Substitutions in a nanobody designed against a DUF4160 protein

The target is a DUF4160 domain-containing protein from Brevundimonas.

Target sequence: MPTILQIGPYRFFFYSHEPNEPPHIHVASGRATAKVWTGTVSLARSKGFPAHELGAIIRLVRSNRELFLEAWHDHFGASPNI

Starting nanobody, numbered sequentially along its chain: QVQLVESGGGLVQAGDSLRLSCAASGRTSSRDATGWFRQALGKEREFVAVIIRRPGSTYYTDSVKGRFTISRDNAKNTVYLQMNSLKPEDTAVYYCARHDPGGYLNIEAPSSYDYWGQGTQVTVSS

A model of the two together, with the target as the first chain:
Amino acid sequence: MPTILQIGPYRFFFYSHEPNEPPHIHVASGRATAKVWTGTVSLARSKGFPAHELGAIIRLVRSNRELFLEAWHDHFGASPNI
Amino acid sequence: QVQLVESGGGLVQAGDSLRLSCAASGRTSSRDATGWFRQALGKEREFVAVIIRRPGSTYYTDSVKGRFTISRDNAKNTVYLQMNSLKPEDTAVYYCARHDPGGYLNIEAPSSYDYWGQGTQVTVSS
């Protein structure tokens, strides 16, 4: 599962194969995990993060939304319109 | 291939400002990132700041937040570090570094950066 970006304790990554889902990014810090839809910048689920860290995570995803969307399409083989 | 050239270092007094420049040549990418690191005598190279080209997000180490600002001039292919309210502990050689996409970026890790400049000395006297 490729890690895309790390900022402080937060690692942002995809799983290696995620067909049939909208663009999203997984976040891990220690044993805590979250999934965020990158299109809407909304929390899909979380485990182990307190509320203030989820707020920080959402702000980080929003700030890097274009980077994560581009990395998603590069990773999952989205072809440009030819 | 990419070449990076820093400039703007010098000797200043505490409280002064300096602006460092990092001029880049070679290819660019919509997802590249340019960072500043510094190395004080006898210490390891440490992260100072980074700007990610798209969407232009910036991150700073805690000790410089509110005093330093990283910015980019795309027309000149140059990244700047504006350093205000300089302190003696800011004394170091400052390096710019570039991360090209295709790999993992830990913004604080020197090993995540593919290209490095020669460094410019900043000395802040009390």

Every structure and every change in binding described here is computed, not measured.

Does the Arg53Trp + Tyr104Phe + Leu105Phe variant bind more tightly than the starting nanobody? Yes, it is predicted to, and it becomes the current lead. In CDR2, Arg53 has no lasting contact, whereas Trp53 rests against target Glu70. In CDR3, Phe104 lacks tyrosine's hydrogen bond to target Gln6 but still lies against Thr3 and Gln6. Phe105 keeps the contact with target Leu5 and the backbone hydrogen bond to Gln6, and adds another to Ile4. No single substitution can be given the credit.

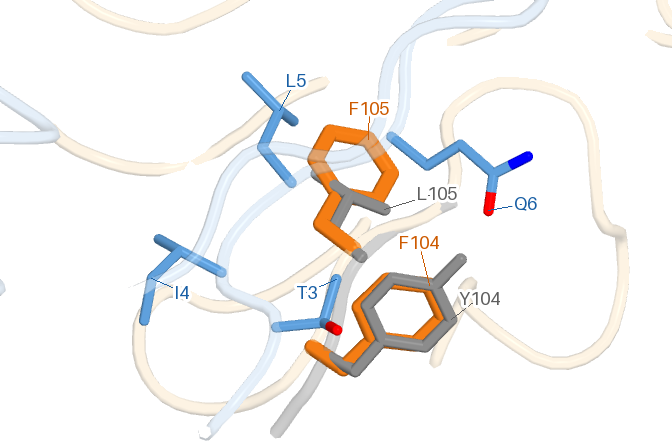
Tyr104Phe + Leu105Phe, with old side chains in gray, new ones in orange, and target Thr3, Ile4, Leu5 and Gln6 in blue. Dashes in these pictures mark polar contacts in a single prediction; the description keeps to bonds found in a majority of the models.

Suppose Phe105Met + Ile107Arg were introduced into the current lead. What would happen to binding? It is predicted to weaken greatly, so the lead stays. Phe105 and Ile107 pair their backbones with the target strand at Ile4 and Gln6, while lying against its Leu5 and Ile7. The variant cannot be placed reliably on the target. A charged arginine may suit this nonpolar patch poorly, though the methionine could also contribute.

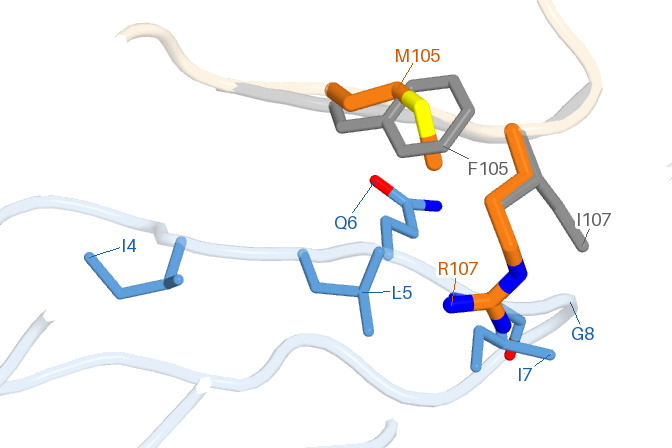
Phe105Met + Ile107Arg, overlaid on the earlier design's pose beside target Ile4 through Gly8.

Is Trp53Arg + Phe104Leu + Asn106Asp a good idea or a bad one for binding? A bad one: predicted binding drops, and the variant is set aside. In the lead, Trp53 touches target Glu70, Phe104 covers target Thr3 and Gln6, and Asn106 also meets Gln6. The variant's position is uncertain, so the loss of broad aromatic surfaces is only a possible explanation.

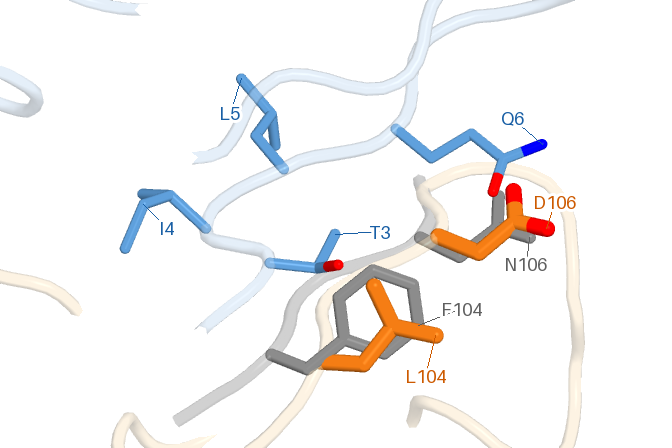
Phe104Leu + Asn106Asp, with target Thr3 through Gln6.

What verdict does Arg31Asn + Asn106Lys earn? Neutral: computed binding is about flat, and neither substitution is kept. In CDR1, Arg31 forms a salt bridge with target Glu70, which the shorter, uncharged Asn31 only grazes. Lys106 lies against target Gln6 as asparagine does. Binder Glu108 gains a hydrogen bond to the backbone of target Gly8, perhaps offsetting the lost bridge.

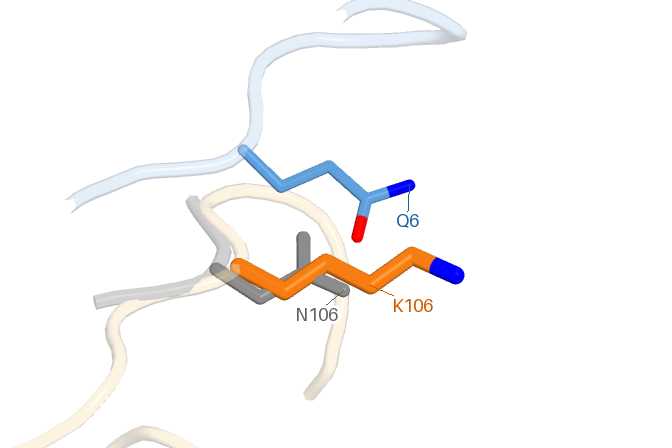
Asn106Lys beside target Gln6.

Does the Ile52Leu + Ser57Gly variant bind more tightly than the current lead? No, modelled binding is essentially unchanged, and the lead stands. Ile52 only brushes target Asn64 and Leu67, and Leu52 only brushes Asn64. Gly57 loses serine's hydrogen bond to the backbone of target Ser63. Meanwhile binder Arg31 gains packing against target Glu70 and a salt bridge with Asp74, which may compensate.

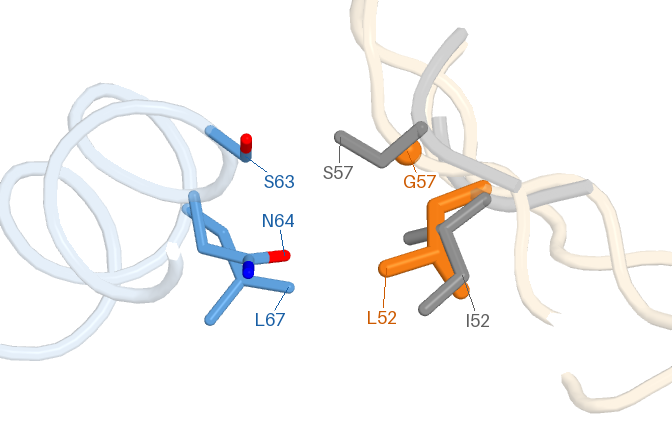
Ile52Leu + Ser57Gly, with target Ser63, Asn64 and Leu67.

Suppose Ser57Asn were introduced alone. What would happen to binding? It is predicted to improve greatly, and this variant becomes the current lead. Asn57 keeps serine's hydrogen bond to the backbone of target Ser63, and also nestles against that residue and hydrogen-bonds to target Asn64. Its amide reaches farther than a hydroxyl and offers separate donor and acceptor groups, which seems to fit this polar stretch of helix. Binder Arg31 also gains packing against target Glu70.

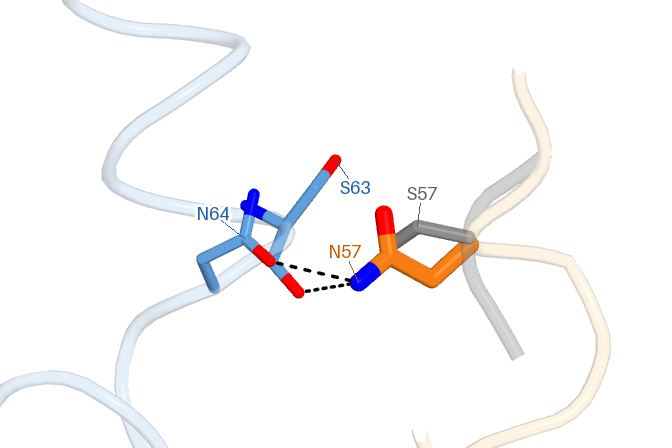
Ser57Asn beside target Ser63 and Asn64.

How about Trp53Val + Ile107Val: good idea or bad? Bad, since predicted affinity falls sharply, and both are discarded. In the lead, Trp53 now spreads across target Glu66, Leu67 and Glu70, while the small Val53 makes no consistent contact. Val107 preserves isoleucine's backbone bond with target Gln6 and its contact with Ile7, and binder Arg54 gains a salt bridge to target Glu70. The missing ring looks the likelier cause, but this round does not isolate it.

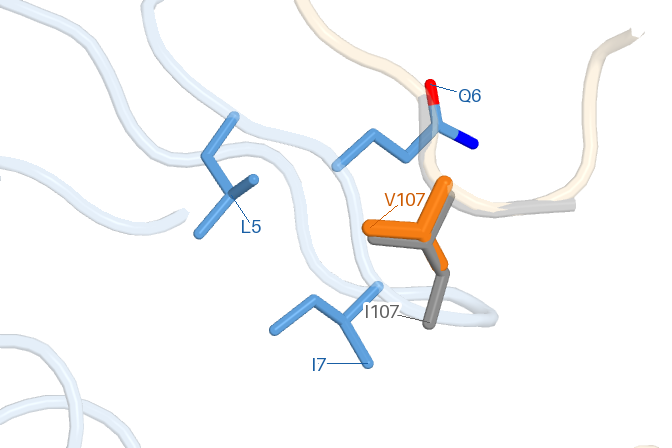
Ile107Val, with target Leu5, Gln6 and Ile7.

What is the verdict on Arg31Tyr + Tyr59Gln? Strongly unfavourable: computed binding goes far down, so the lead is retained. Arg31 pairs with the charge of target Glu70, and Tyr59 sits against target Ile7 and Leu60 while hydrogen-bonding to Asn64. The variant has no dependable modelled arrangement. Its substitutions remove a positive charge at one site and a ring at the other, and either could matter.

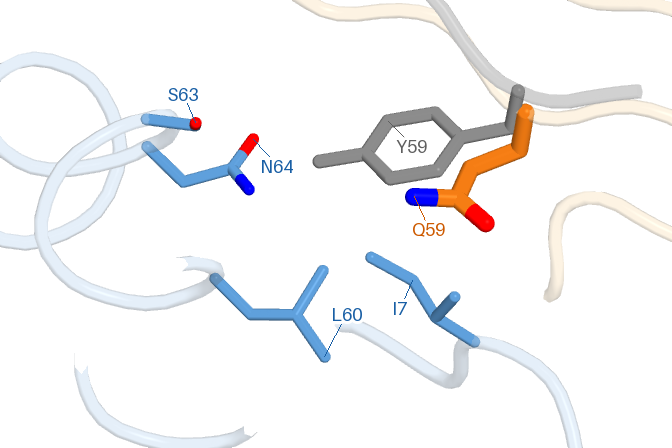
Tyr59Gln among target Ile7, Leu60, Ser63 and Asn64.

Does Arg54Lys make the current lead bind more tightly? No, predicted binding is about the same, and arginine stays. Arg54 forms a salt bridge with target Glu66, whereas Lys54 hydrogen-bonds to the backbone of target Ser63. One polar contact apparently stands in for the other.

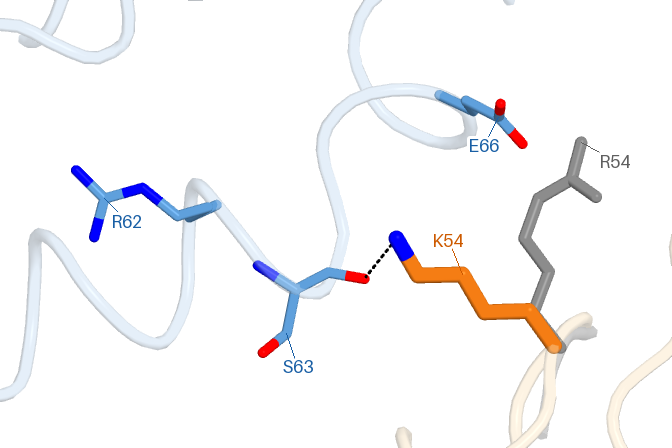
Arg54Lys, with target Arg62, Ser63 and Glu66.

If Arg31Tyr + Asn57Ser were introduced, what would become of binding? It is expected to weaken greatly, and the pair is not adopted. Tyr31 touches target Leu67 and Glu70, with a hydrogen bond to Glu70 replacing the salt bridge. Ser57 still hydrogen-bonds to target Ser63 and Asn64 but lacks asparagine's packing against Ser63. Elsewhere, binder Trp53 loses target Glu70, binder Arg54 its bridge to target Glu66, and binder Phe105 its backbone bond to target Ile4, suggesting a wider loosening.

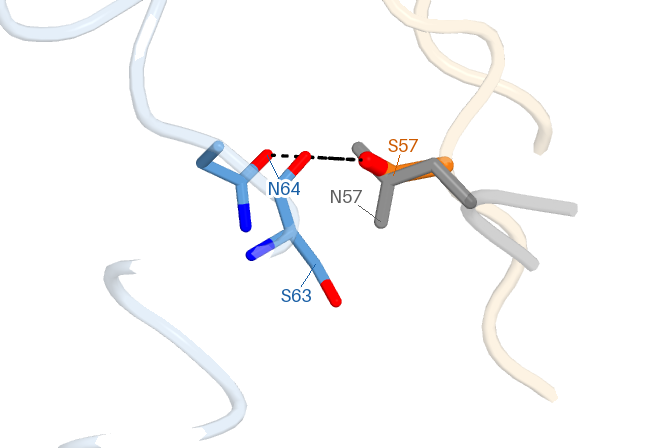
Asn57Ser beside target Ser63 and Asn64.

Is Asp32Tyr + Phe105Leu a good idea or a bad one? A good one: predicted affinity rises, making this the current lead. Neither aspartate nor tyrosine at binder position 32 holds a contact with the target. Leu105 matches phenylalanine in its backbone bonds to target Ile4 and Gln6 and its contact with Leu5. The visible gain is next door, where binder Phe104 now also reaches target Ile4 and Leu5. The smaller leucine may let that ring settle, though an indirect effect of Tyr32 is also possible.

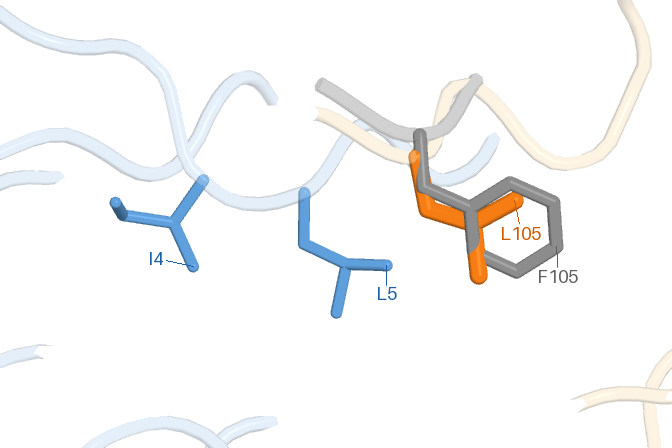
Phe105Leu beside target Ile4 and Leu5.

What verdict goes to Asn57Thr + Leu105Gln? Unfavourable by a wide margin in predicted binding, so the lead is unchanged. Asn57 engages target Ser63 and Asn64, and Leu105 lies along the target strand against Leu5. No trustworthy placement emerges for the variant. Threonine may lack the amide's reach, and polar glutamine may be a poor partner for a leucine.

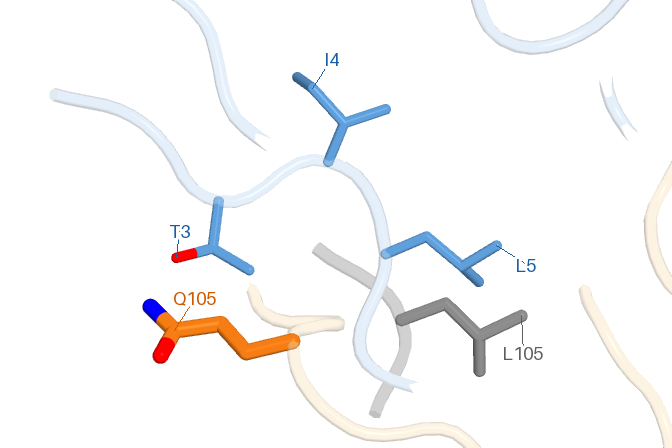
Leu105Gln, with target Thr3, Ile4 and Leu5.

Does the Tyr59Thr variant bind more tightly than the current lead? No, modelled binding is weaker, and tyrosine stays. Tyr59 spans the target's strand and helix, touching Ile7 and Leu60 and hydrogen-bonding to Asn64. Thr59 merely skims target Ile7. Threonine also carries a hydroxyl, but seems too short to deliver it or to cover the nonpolar surface.

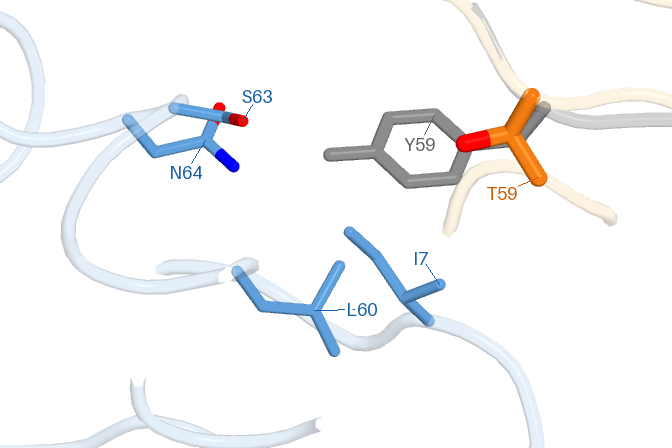
Tyr59Thr among target Ile7, Leu60, Ser63 and Asn64.

Suppose Asn57Tyr were introduced. How would binding respond? It is predicted to weaken severely, so asparagine is kept. Asn57 fits against target Ser63 and hydrogen-bonds to its backbone and to target Asn64. With tyrosine there, the nanobody's position becomes uncertain. The ring is plausibly too bulky for a site that accommodates glycine, serine and asparagine.

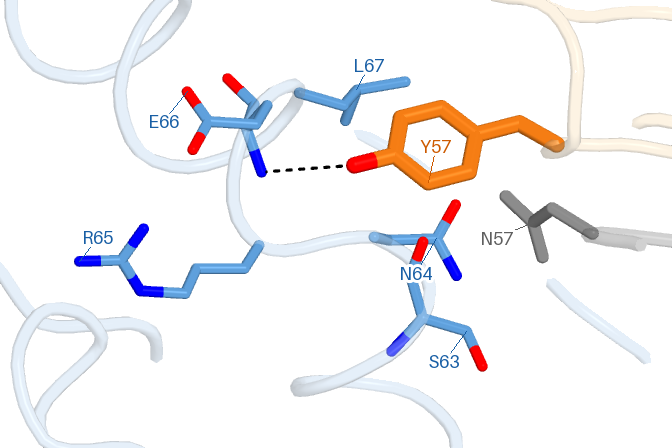
Asn57Tyr, with target Ser63 through Leu67.

What about Arg54Tyr + Asn106Leu + Glu108Val: good idea or bad? Bad, as computed binding drops steeply, and none is carried forward. In the lead, Arg54 forms a salt bridge with target Glu66, Asn106 rests on target Gln6, and Glu108 hardly reaches target Gly8. The variant's contacts cannot be read with confidence, so it is unclear which of these moves toward less polar side chains is costly.

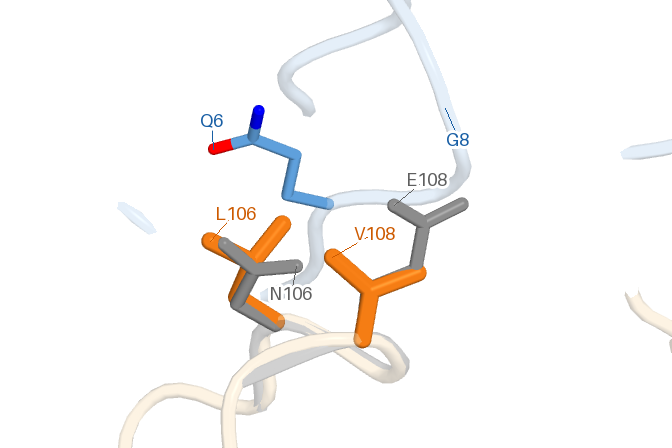
Asn106Leu + Glu108Val, overlaid on the earlier design's pose with target Gln6 and Gly8.

How should Asn57His + Tyr59Arg + Gly103Tyr be judged? As very unfavourable: predicted binding goes far down, and the lead holds. Asn57 and Tyr59 both hydrogen-bond to target Asn64, while Gly103 just grazes target Ile4. The variant finds no convincing position. Possible causes include disrupted hydrogen bonds, a charge beside target Ile7 and Leu60, and a bulky ring replacing a flexible glycine.

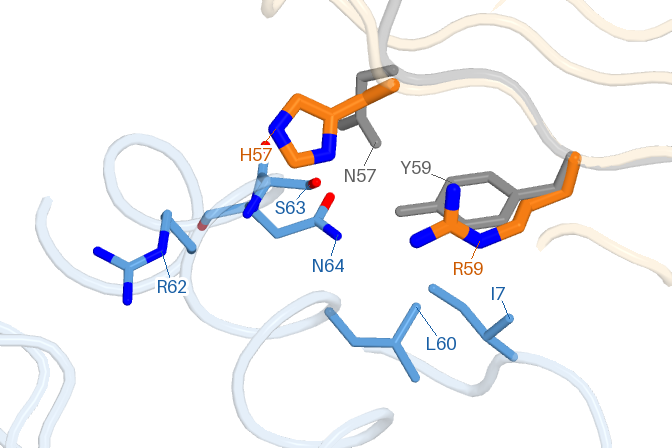
Asn57His + Tyr59Arg, overlaid on the earlier design's pose with target Ile7, Leu60, Arg62, Ser63 and Asn64.

Does Ile52Gln + Phe104Leu + Glu108Arg give tighter binding than the current lead? No, binding is predicted to be much weaker, and the variant is dropped. Binder Ile52 and Glu108 make only glancing contacts, whereas Phe104 lies across target Thr3 through Gln6. The new arrangement is unresolved. Losing the ring may hurt, but Phe104Leu comes with other substitutions here, as it does earlier.

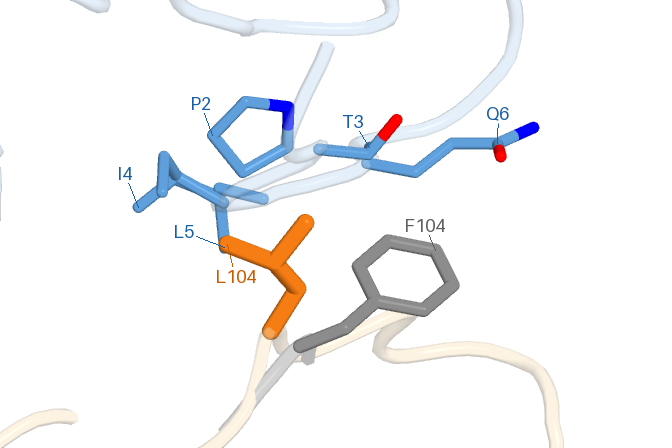
Phe104Leu, overlaid on the earlier design's pose with target Pro2 through Gln6.

If Arg31Glu were introduced, what would happen to binding? It is expected to weaken greatly, so arginine remains. Arg31 lies against target Glu70 and forms a salt bridge with it, while Glu31 keeps no stable contact. Since an earlier variant with uncharged Asn31 holds level, repulsion from target Glu70 and nearby Asp74 seems a better explanation than the lost bridge alone.

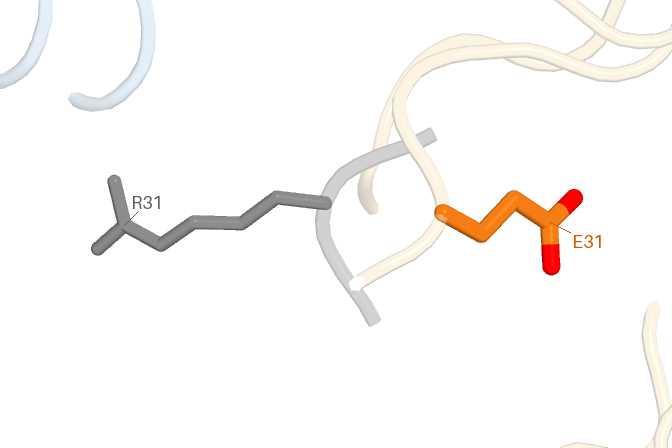
Arg31Glu, with the old binder overlaid on the new pose and no target residue near enough to be drawn.

Is Leu105Val + Glu108Gln a good idea or a bad one? A bad one, with a large drop in predicted binding, and it is not kept. Leu105 bonds through its backbone to target Ile4 and Gln6 and touches Leu5, while Glu108 scarcely meets target Gly8. The variant cannot be positioned with any certainty. Valine, shorter and branched close to the backbone, may fit the strand less well, though Gln108 cannot be excluded as a cause.

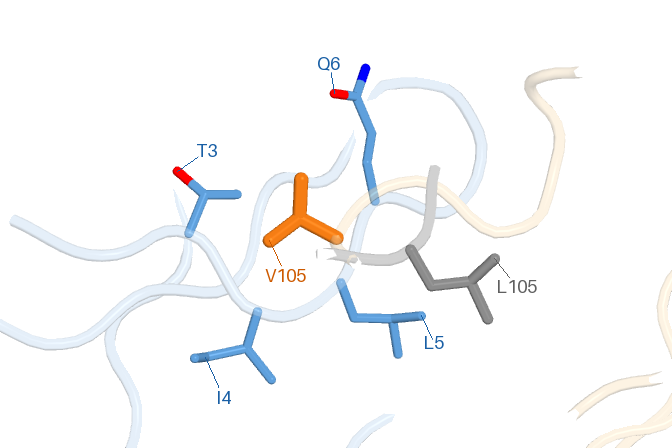
Leu105Val, overlaid on the earlier design's pose with target Thr3 through Gln6.

The best design overall carries Asp32Tyr + Arg53Trp + Ser57Asn + Tyr104Phe, with position 105 back at its original leucine. It is predicted to bind far better than the starting nanobody, and its interface is modelled with confidence.

Final sequence: QVQLVESGGGLVQAGDSLRLSCAASGRTSSRYATGWFRQALGKEREFVAVIIWRPGNTYYTDSVKGRFTISRDNAKNTVYLQMNSLKPEDTAVYYCARHDPGGFLNIEAPSSYDYWGQGTQVTVSS

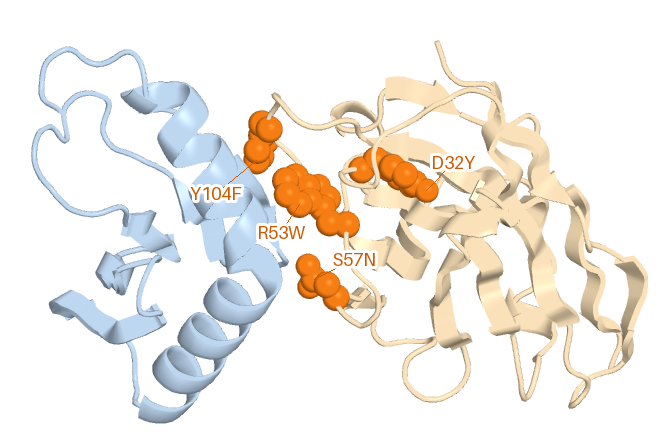
The whole final complex, with the target in pale blue, the binder in pale orange, and side chains that differ from the start as orange spheres.

What does this target want from a binder? Along the target's Thr3 to Ile7 stretch, the predictions favour a CDR3 that pairs backbone to backbone through positions 105 and 107 and presents nonpolar side chains: phenylalanine at 104, leucine or phenylalanine at 105, and isoleucine at 107. Binder position 106 appears to accept asparagine or lysine against target Gln6.

Along the target's helical face, they favour asparagine at binder position 57, the clearest single gain, for its fit with target Ser63 and Asn64. They also favour tyrosine at 59 to span target Ile7, Leu60 and Asn64, and a broad tryptophan at 53 over target Glu66, Leu67 and Glu70. Arginine at binder position 31 and arginine or lysine at 54 suit this acidic surface.

The predictions argue most directly against a negative charge at binder position 31, a bulky ring at 57 and a short side chain at 59. Less certainly, because the substitutions come in combination, they discourage removing the rings at 53 and 104 or placing polar or charged side chains at 105 and 107.